Student: How does a nanobody grip an exposed sheet that mixes aromatic, aliphatic and charged side chains? The target is small ribosomal subunit protein bS6 from Candidatus Pelagibacteraceae.

Target: MNYYEHTYITVPELNEESSNSIKEKIEEILKKNDSKIVKEENWGVRSLAYSIKKNYRGKYSNLYIEGNSKVIKELEKFERYDERIIKFLSMKIKKIPEEESGLTVTS

Starting nanobody: QGQLVESGGGLVQPGGSLRLSCADAGDPDIAYVNAWYRQAPGKERELVARITTGGSTNYADFVKGRFTISRDNAKSTLYLQMNSLKPEDTAMYYCARTDLADLDNIYWGQGTRVTVSA

In silico complex, binder last:
Amino acid sequence: MNYYEHTYITVPELNEESSNSIKEKIEEILKKNDSKIVKEENWGVRSLAYSIKKNYRGKYSNLYIEGNSKVIKELEKFERYDERIIKFLSMKIKKIPEEESGLTVTS
Amino acid sequence: QGQLVESGGGLVQPGGSLRLSCADAGDPDIAYVNAWYRQAPGKERELVARITTGGSTNYADFVKGRFTISRDNAKSTLYLQMNSLKPEDTAMYYCARTDLADLDNIYWGQGTRVTVSA
């Protein structure tokens, strides 16, 4: 088992139902691969340095995952083909940060 | 976008300490991955430490617990605390930024020189 930080950016005008469906799909992929989210932060809607798929803003979600490279590949496969997701990044990490980033929004 | 500016380099004796700073003048509304790289004369640029905007850190094996990368998100400032310095740590140190929205580009600072000698 390894730890990963996974960040994904969605279109900014994502309603609550669509946000929940993305999260549920992510959790389904993780569960099928004996993996789980161990920490998450909502970084909210933020300006982008340049447009991505015609969006100048994006909604950032940051996840910490306990899993393996297989589950990360499956997660990225889902995110690559979901039209609501405009960018994503995964990074293998040695441990989950204990401190908060300071970027979490309360909406 | 702002330009990355490193500071805090200098001449130090073996076993000494330095704290490098990098003004990441990027837009605070954009999440970043930041890193310190170094390049010694005649060698390739190599990763020293990396920190995500979320706070996850990775270190090169040669660091062996001697260096600590940190970031103050409120000040958009990246740090590298360097302890137990060795002559082998002599290099130009660069801070770097990768925008999560543009993973193919690395933005580099101009570098700050660290010299470790008796």
């Amino acid at each position: 088992m390894n730890y990963y930080e996974h960040t994904y950016i969605t279109v900014p005008e994502l309603n609550e139902e669509s946000s929940n469906s993305i999260k549920e799909k992510i959790e389904e992929i993780l569960k099928k691969n004996d993996s789980k989210i161990v920490k998450e932060e909502n970084w909210g809607v933020r300006s982008l340095a340049y447009s991505i798929k015609k969006n100048y803003r994006g909604k950032y979600s940051n996840l910490y995952i306990e899993g393996n490279s297989k589950v990360i590949k499956e997660l990225e496969k889902f995110e690559r083909y979901d039209e609501r997701i405009i960018k994503f990044l995964s990074m293998k990490i040695k441990k989950i940060p204990e401190e908060e980033s300071g970027l979490t929004v309360t909406s | 976008q702002g330009q990355l500016v490193e500071s805090g380099g200098g001449l130090v004796q073996p076993g000494g300490s330095l704290r490098l700073s990098c003004a990441d003048a990027g837009d605070p509304d954009i999440a970043y991955v930041n890193a310190w790289y170094r390049q010694a004369p005649g060698k390739e640029r190599e990763l020293v430490a990396r920190i995500t905007t979320g706070g996850s850190t990775n270190y090169a094996d040669f660091v062996k617990g001697r260096f600590t990368i940190s970031r103050d998100n409120a000040k958009s400032t990246l740090y590298l605390q360097m302890n137990s310095l060795k002559p082998e740590d002599t290099a130009m140190y660069y801070c770097a930024r990768t925008d999560l929205a543009d993973l193919d580009n690395i933005y580099w600072g101009q570098g700050t020189r660290v010299t470790v000698s008796a």

Tutor: Every structure and substitution effect here is inferred from a model's predictions, not measured. Numbering is sequential along each chain, and each candidate is compared with the best so far, the reference.

Student: The start has no reliable placement, so its contacts are unknown. What does A101G in CDR3 do?

Tutor: It is computed to be unfavorable. The binder remains unplaced, so no contact explains why.

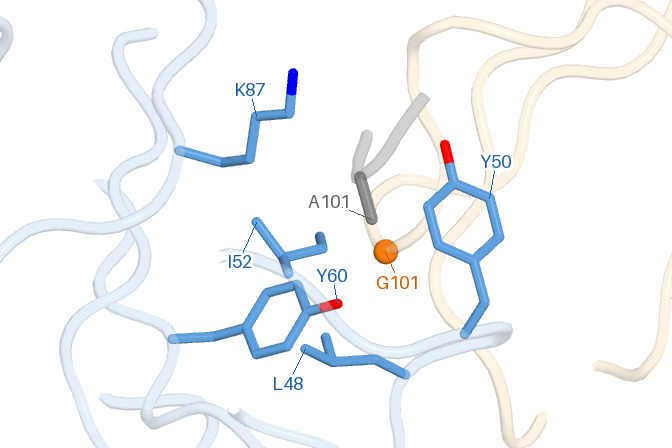
A101G near target Leu48, Ile52 and Tyr60, with the old side chain gray, the new orange and target residues blue. Throughout, dashed lines are the polar contacts of just the one model drawn; only those that persist from model to model count as bonds in the text.

Student: And T53P in CDR2, also without known contacts?

Tutor: The modelled interaction gets far stronger, making this the reference. The binder now docks confidently, with Pro53 against target Trp43. Proline's ring may both stiffen the loop and fit the indole.

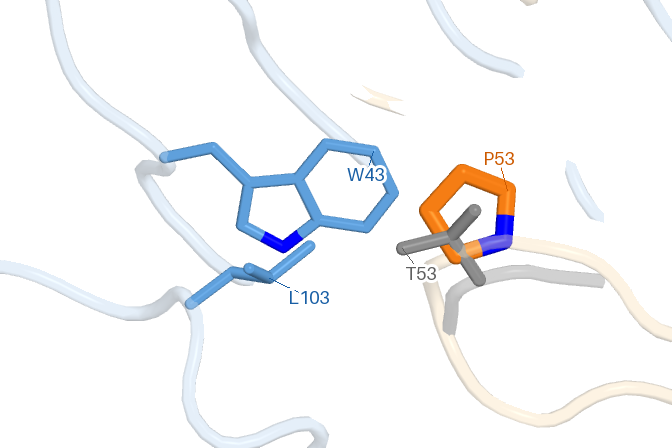
T53P beside target Trp43 and Leu103.

Student: What if P53Q replaces that proline on target Trp43?

Tutor: Binding is less likely, by the model. Glutamine still meets Trp43, but CDR3 loses contacts with target Ala49 and Tyr50. Perhaps proline helps orient the whole binder.

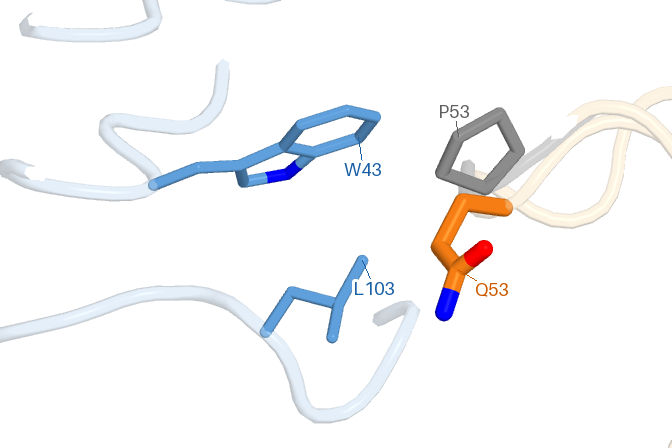
P53Q beside target Trp43 and Leu103.

Student: In CDR1, Asp29 hydrogen-bonds to the side chain and backbone of target Ser47. What about D29P?

Tutor: The modelled interaction weakens. Pro29 finds no lasting contact, and binder Ile30 leaves target Ser47 and Ala49. Proline's side chain cannot accept hydrogen bonds, which probably releases this loop.

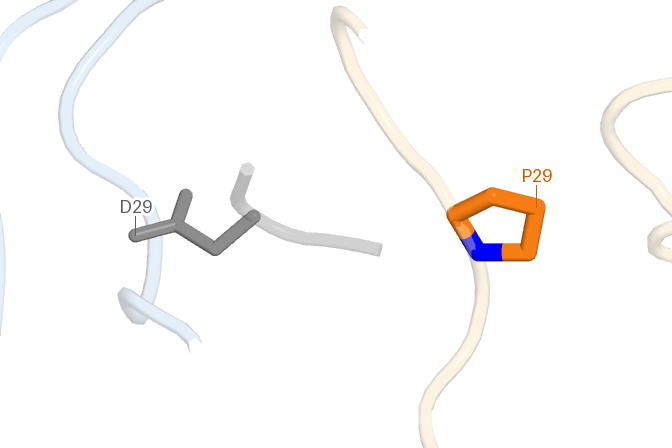
D29P, with the old binder laid onto the new pose and no target residue close enough to draw.

Student: Binder Ile30 rests on target Ser47 and Ala49. How does I30L fare?

Tutor: It is computed to be unfavorable. Leucine also reaches target Leu48, and contacts appear elsewhere, but binder Asn105 leaves target Tyr50. These mixed changes offer no clear cause.

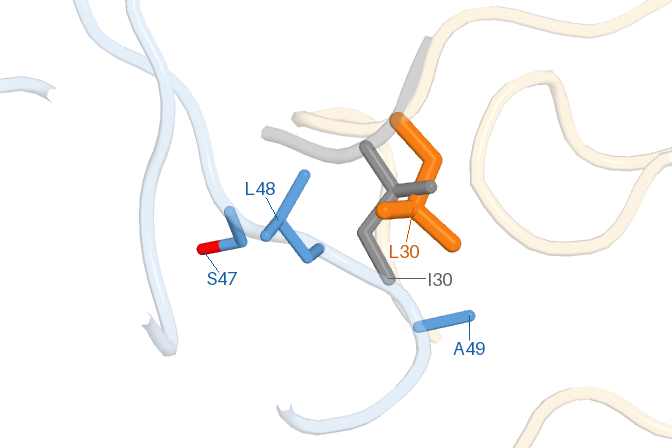
I30L with target Ser47, Leu48 and Ala49.

Student: The backbone of CDR2's Gly54 hydrogen-bonds to target Tyr64. What follows from G54H?

Tutor: This candidate is far less likely to bind, by the model, and has no dependable pose. The turn may need glycine's small size or unusual backbone angles.

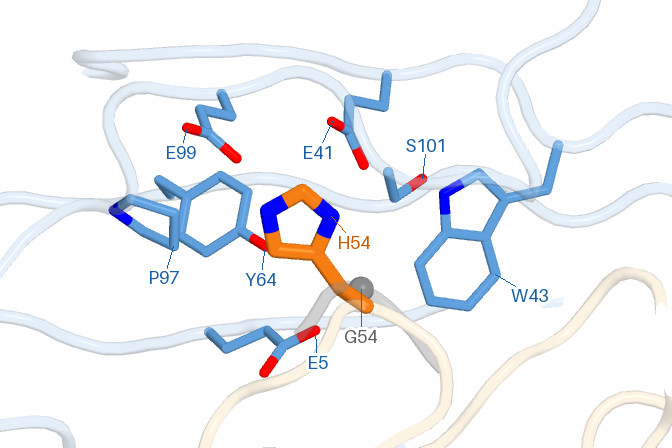
G54H among target Glu5, Glu41, Trp43 and Tyr64.

Student: Binder Ala101 only grazes target Ile9, Leu48, Ile52, Tyr60 and Lys87. And A101D?

Tutor: The modelled interaction gets weaker. Aspartate contacts target Leu48 and bonds to the Ala49 backbone, while binder Asp99 loses its own bond there. The two carboxylates may compete.

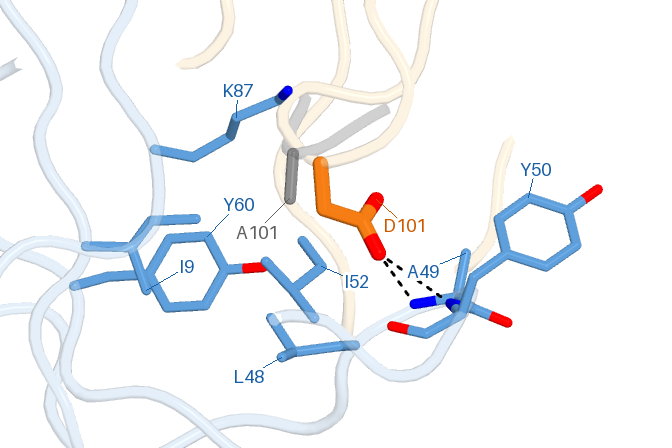
A101D near target Leu48, Ala49 and Lys87.

Student: What about G54E, at the glycine bonded to target Tyr64?

Tutor: It is computed to be strongly unfavorable, and docking becomes uncertain. Nearby target glutamates could repel it, but histidine's similar result points toward crowding or loop geometry.

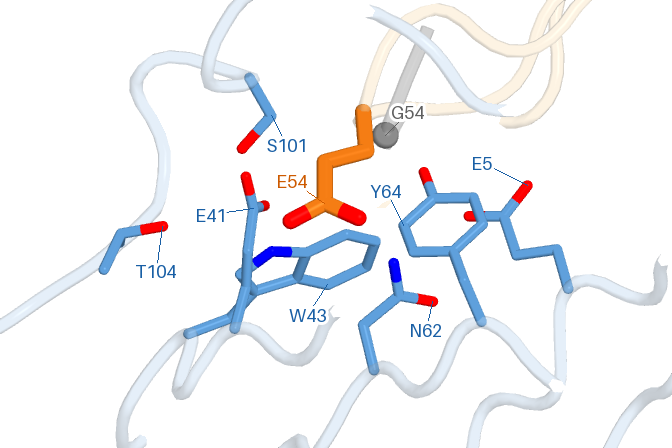
G54E laid onto the earlier design's pose, near target Glu5, Glu41 and Tyr64.

Student: CDR1's Ala31 sits against target Tyr60. What does A31W do?

Tutor: The modelled interaction gets much weaker. Tryptophan touches target Arg46, Tyr60 and Leu103, but CDR3 loses packing on target Ala49 and Tyr50. Its bulk may shift the binder.

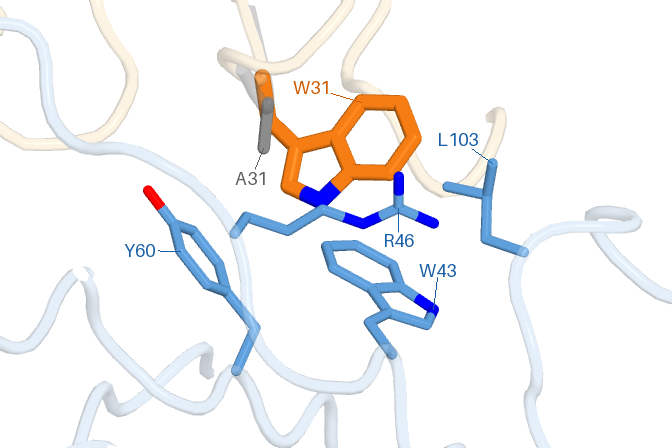
A31W among target Trp43, Arg46, Tyr60 and Leu103.

Student: CDR3's Asn105 leans on target Tyr50. How about N105D?

Tutor: Predicted binding is essentially unchanged, so the reference stays. Aspartate hydrogen-bonds to that tyrosine, apparently an even trade for the packing.

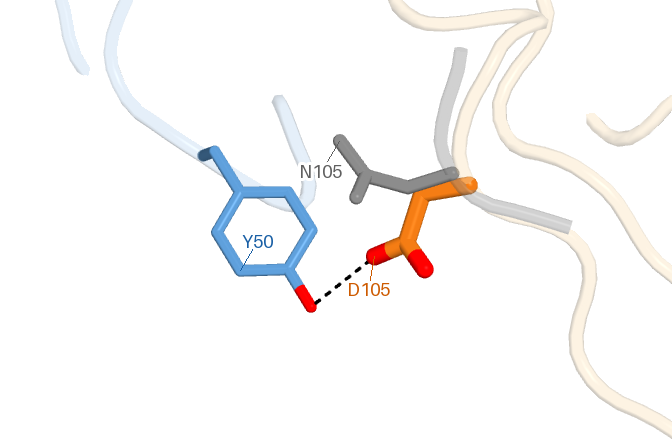
N105D beside target Tyr50.

Student: Suppose P53W replaces the proline facing target Trp43?

Tutor: Binding becomes far less likely, by the model, with no trustworthy placement. A second indole probably cannot fit, and proline's backbone restraint is gone.

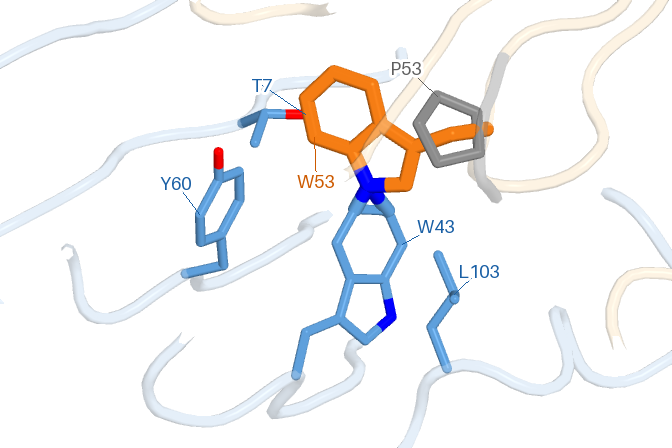
P53W near target Thr7, Trp43 and Tyr60.

Student: And A31D, where alanine meets target Tyr60?

Tutor: It is computed to be very unfavorable, leaving no reliable pose. Burying a charge there is probably costly. Together with tryptophan's result, this suggests a small, nonpolar niche.

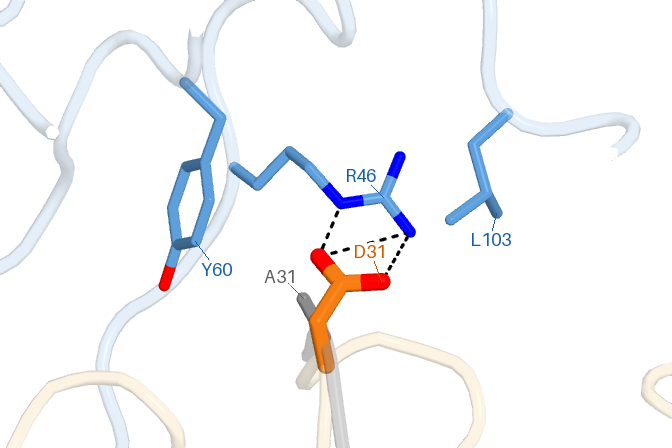
A31D near target Arg46, Tyr60 and Leu103.

Student: What does A101E do, at the alanine skimming target Leu48, Ile52 and Tyr60?

Tutor: The modelled interaction weakens. Glutamate packs against the first two and hydrogen-bonds to the tyrosine. As with A101D, however, binder Asp99 loses its bond to target Ala49 and CDR1 loses packing on target Ser47, which may outweigh the gains.

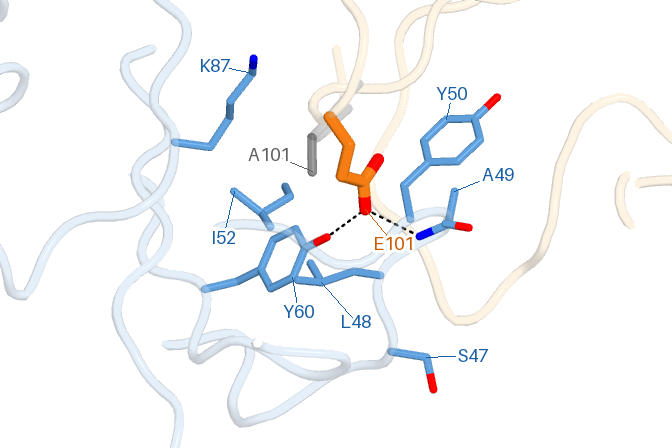
A101E among target Leu48, Ala49, Ile52 and Tyr60.

Student: CDR2's Thr52 hydrogen-bonds to target Glu5 and touches target Met91. What about T52N?

Tutor: It is computed to be favorable and joins Pro53 in the reference. Asparagine keeps the Glu5 bond but leaves Met91, which binder Leu103 now touches, while binder Ser56 reaches target Pro97. The loops may settle more comfortably.

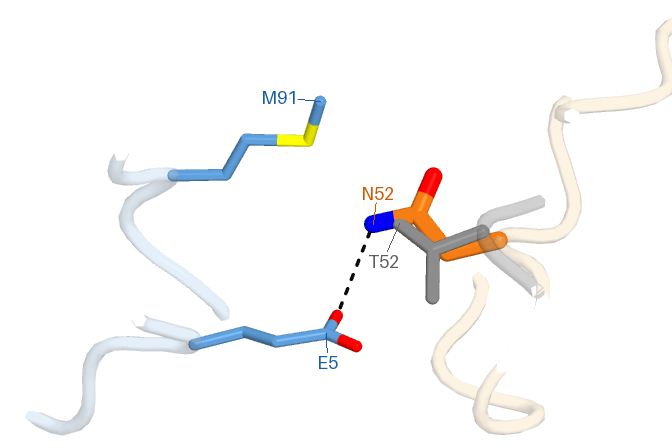
T52N with target Glu5 and Met91.

Student: Nearby, binder Gly55 just brushes target Tyr64 and Pro97. And G55Y?

Tutor: The modelled interaction stays about level, so glycine is retained. Tyrosine lies along target Glu99, Glu100 and Ser101, while binder Asp29 loses packing on target Arg46. The added contacts may be too exposed to contribute much.

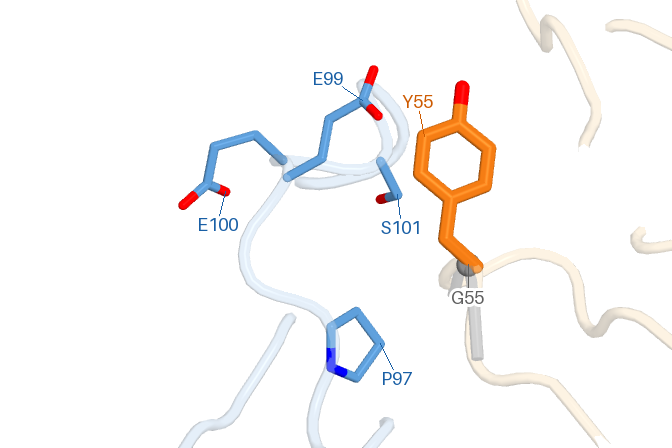
G55Y near target Pro97, Glu99, Glu100 and Ser101.

Student: How does P53M compare with proline on target Trp43?

Tutor: This candidate is much less likely to bind, by the model. Methionine touches target Trp43 and Leu103, but contacts with target Arg46 and Met91 disappear elsewhere. Like glutamine, it suggests that proline's shape matters beyond simple contact.

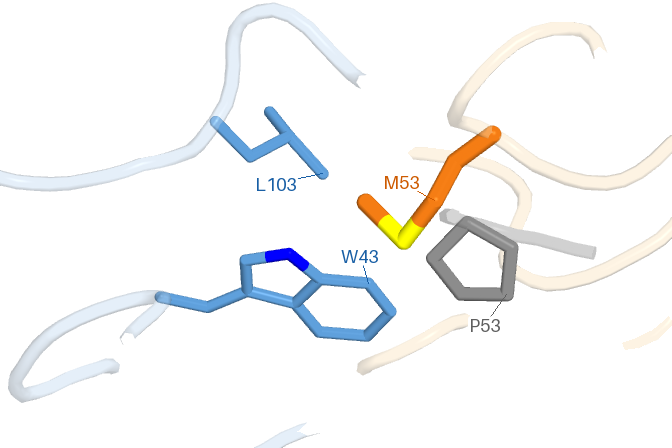
P53M beside target Trp43 and Leu103.

Student: CDR1's Asn34 has no persistent target contact. What does N34M do?

Tutor: The modelled interaction gets stronger, and this becomes the reference. Methionine has no lasting contact either, so the interface does not explain it. It might improve packing within the nanobody.

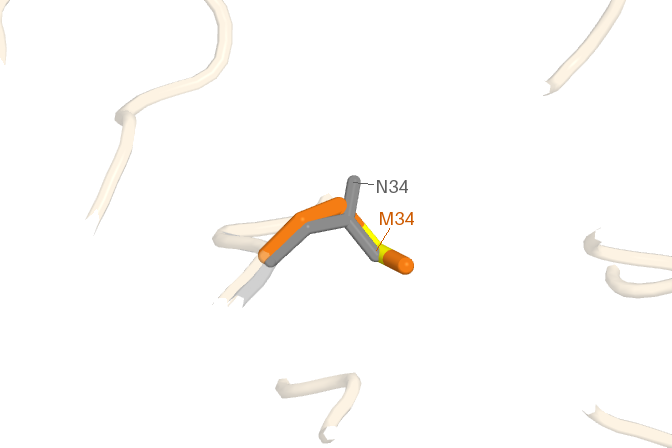
N34M, with no target residue close enough to draw.

Student: CDR3's Asp99 touches target Ala49 and hydrogen-bonds to its backbone. What about D99S?

Tutor: It is computed to be unfavorable. Serine scarcely reaches Ala49, probably being too short for that bond. New bonds from the binder's backbone to target Arg46 and Lys87 apparently fail to compensate.

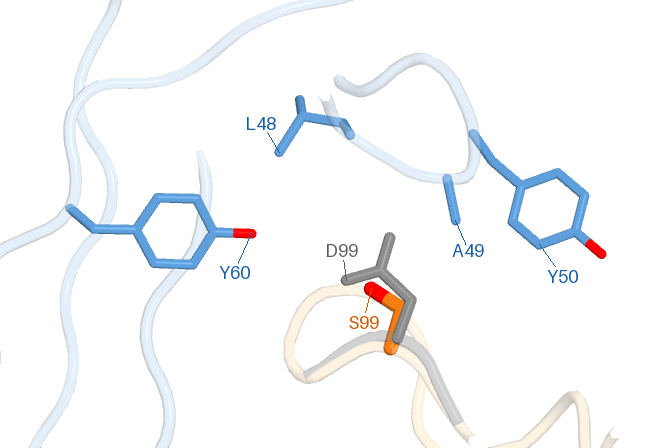
D99S near target Leu48, Ala49 and Tyr50.

Student: Binder Asn52 nestles against target Glu5 and hydrogen-bonds to it. And N52Y?

Tutor: The modelled interaction gets far weaker. Tyrosine contacts target Met91 but loses the Glu5 bond, and binder Ala31 and Ser56 leave target Trp43 and Pro97, respectively. This position seems to need a compact polar group, as in threonine or asparagine.

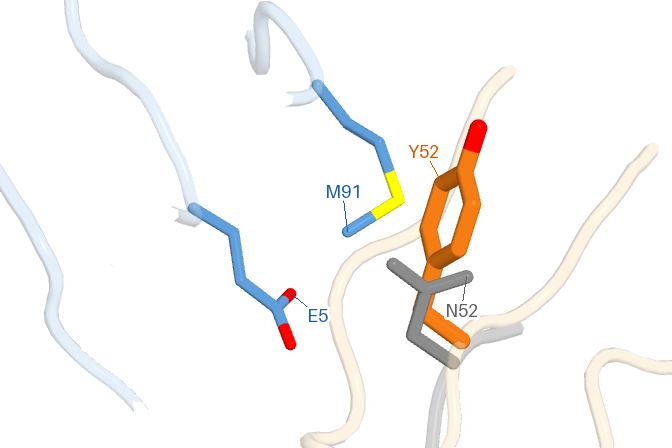
N52Y with target Glu5 and Met91.

Student: Which candidate ranks highest overall?

Tutor: The one carrying T52N, T53P and N34M, which is far more likely to bind than the start, by the model, and has a confidently predicted interface.

Its sequence: QGQLVESGGGLVQPGGSLRLSCADAGDPDIAYVMAWYRQAPGKERELVARINPGGSTNYADFVKGRFTISRDNAKSTLYLQMNSLKPEDTAMYYCARTDLADLDNIYWGQGTRVTVSA

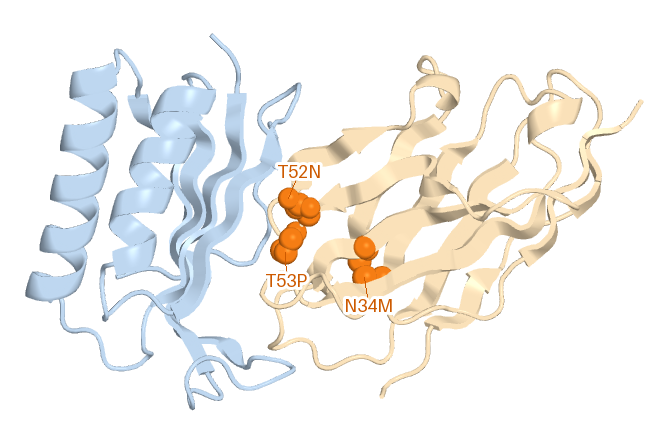
The final complex, with the target pale blue, the binder pale orange and the side chains from N34M, T52N and T53P as orange spheres.

Student: So what does this target want from a binder?

Tutor: The predictions favor a closely fitting nonpolar center. Binder Pro53 meets target Trp43, and the binder's small Ala31 fits against target Trp43 and Tyr60. In CDR3, Leu100 covers target Thr7, Trp43 and Leu89, and binder Leu103 also meets Leu89, although no substitution tests these two binder leucines.

Around that center, they favor short hydrogen-bonding side chains on the binder: Asp29 for target Ser47, Asp99 for the backbone of target Ala49, and Asn52 and Ser56 for target Glu5. They also prefer glycine at binder position 54 and methionine at 34, while positions 55 and 105 tolerate the substitutions tried.

In the binder, they disfavor replacing Pro53 or Gly54, bulk at 31 or 52, leucine at 30, and acids at 31 or 101. Extra contacts tend not to improve predicted binding when they displace existing ones.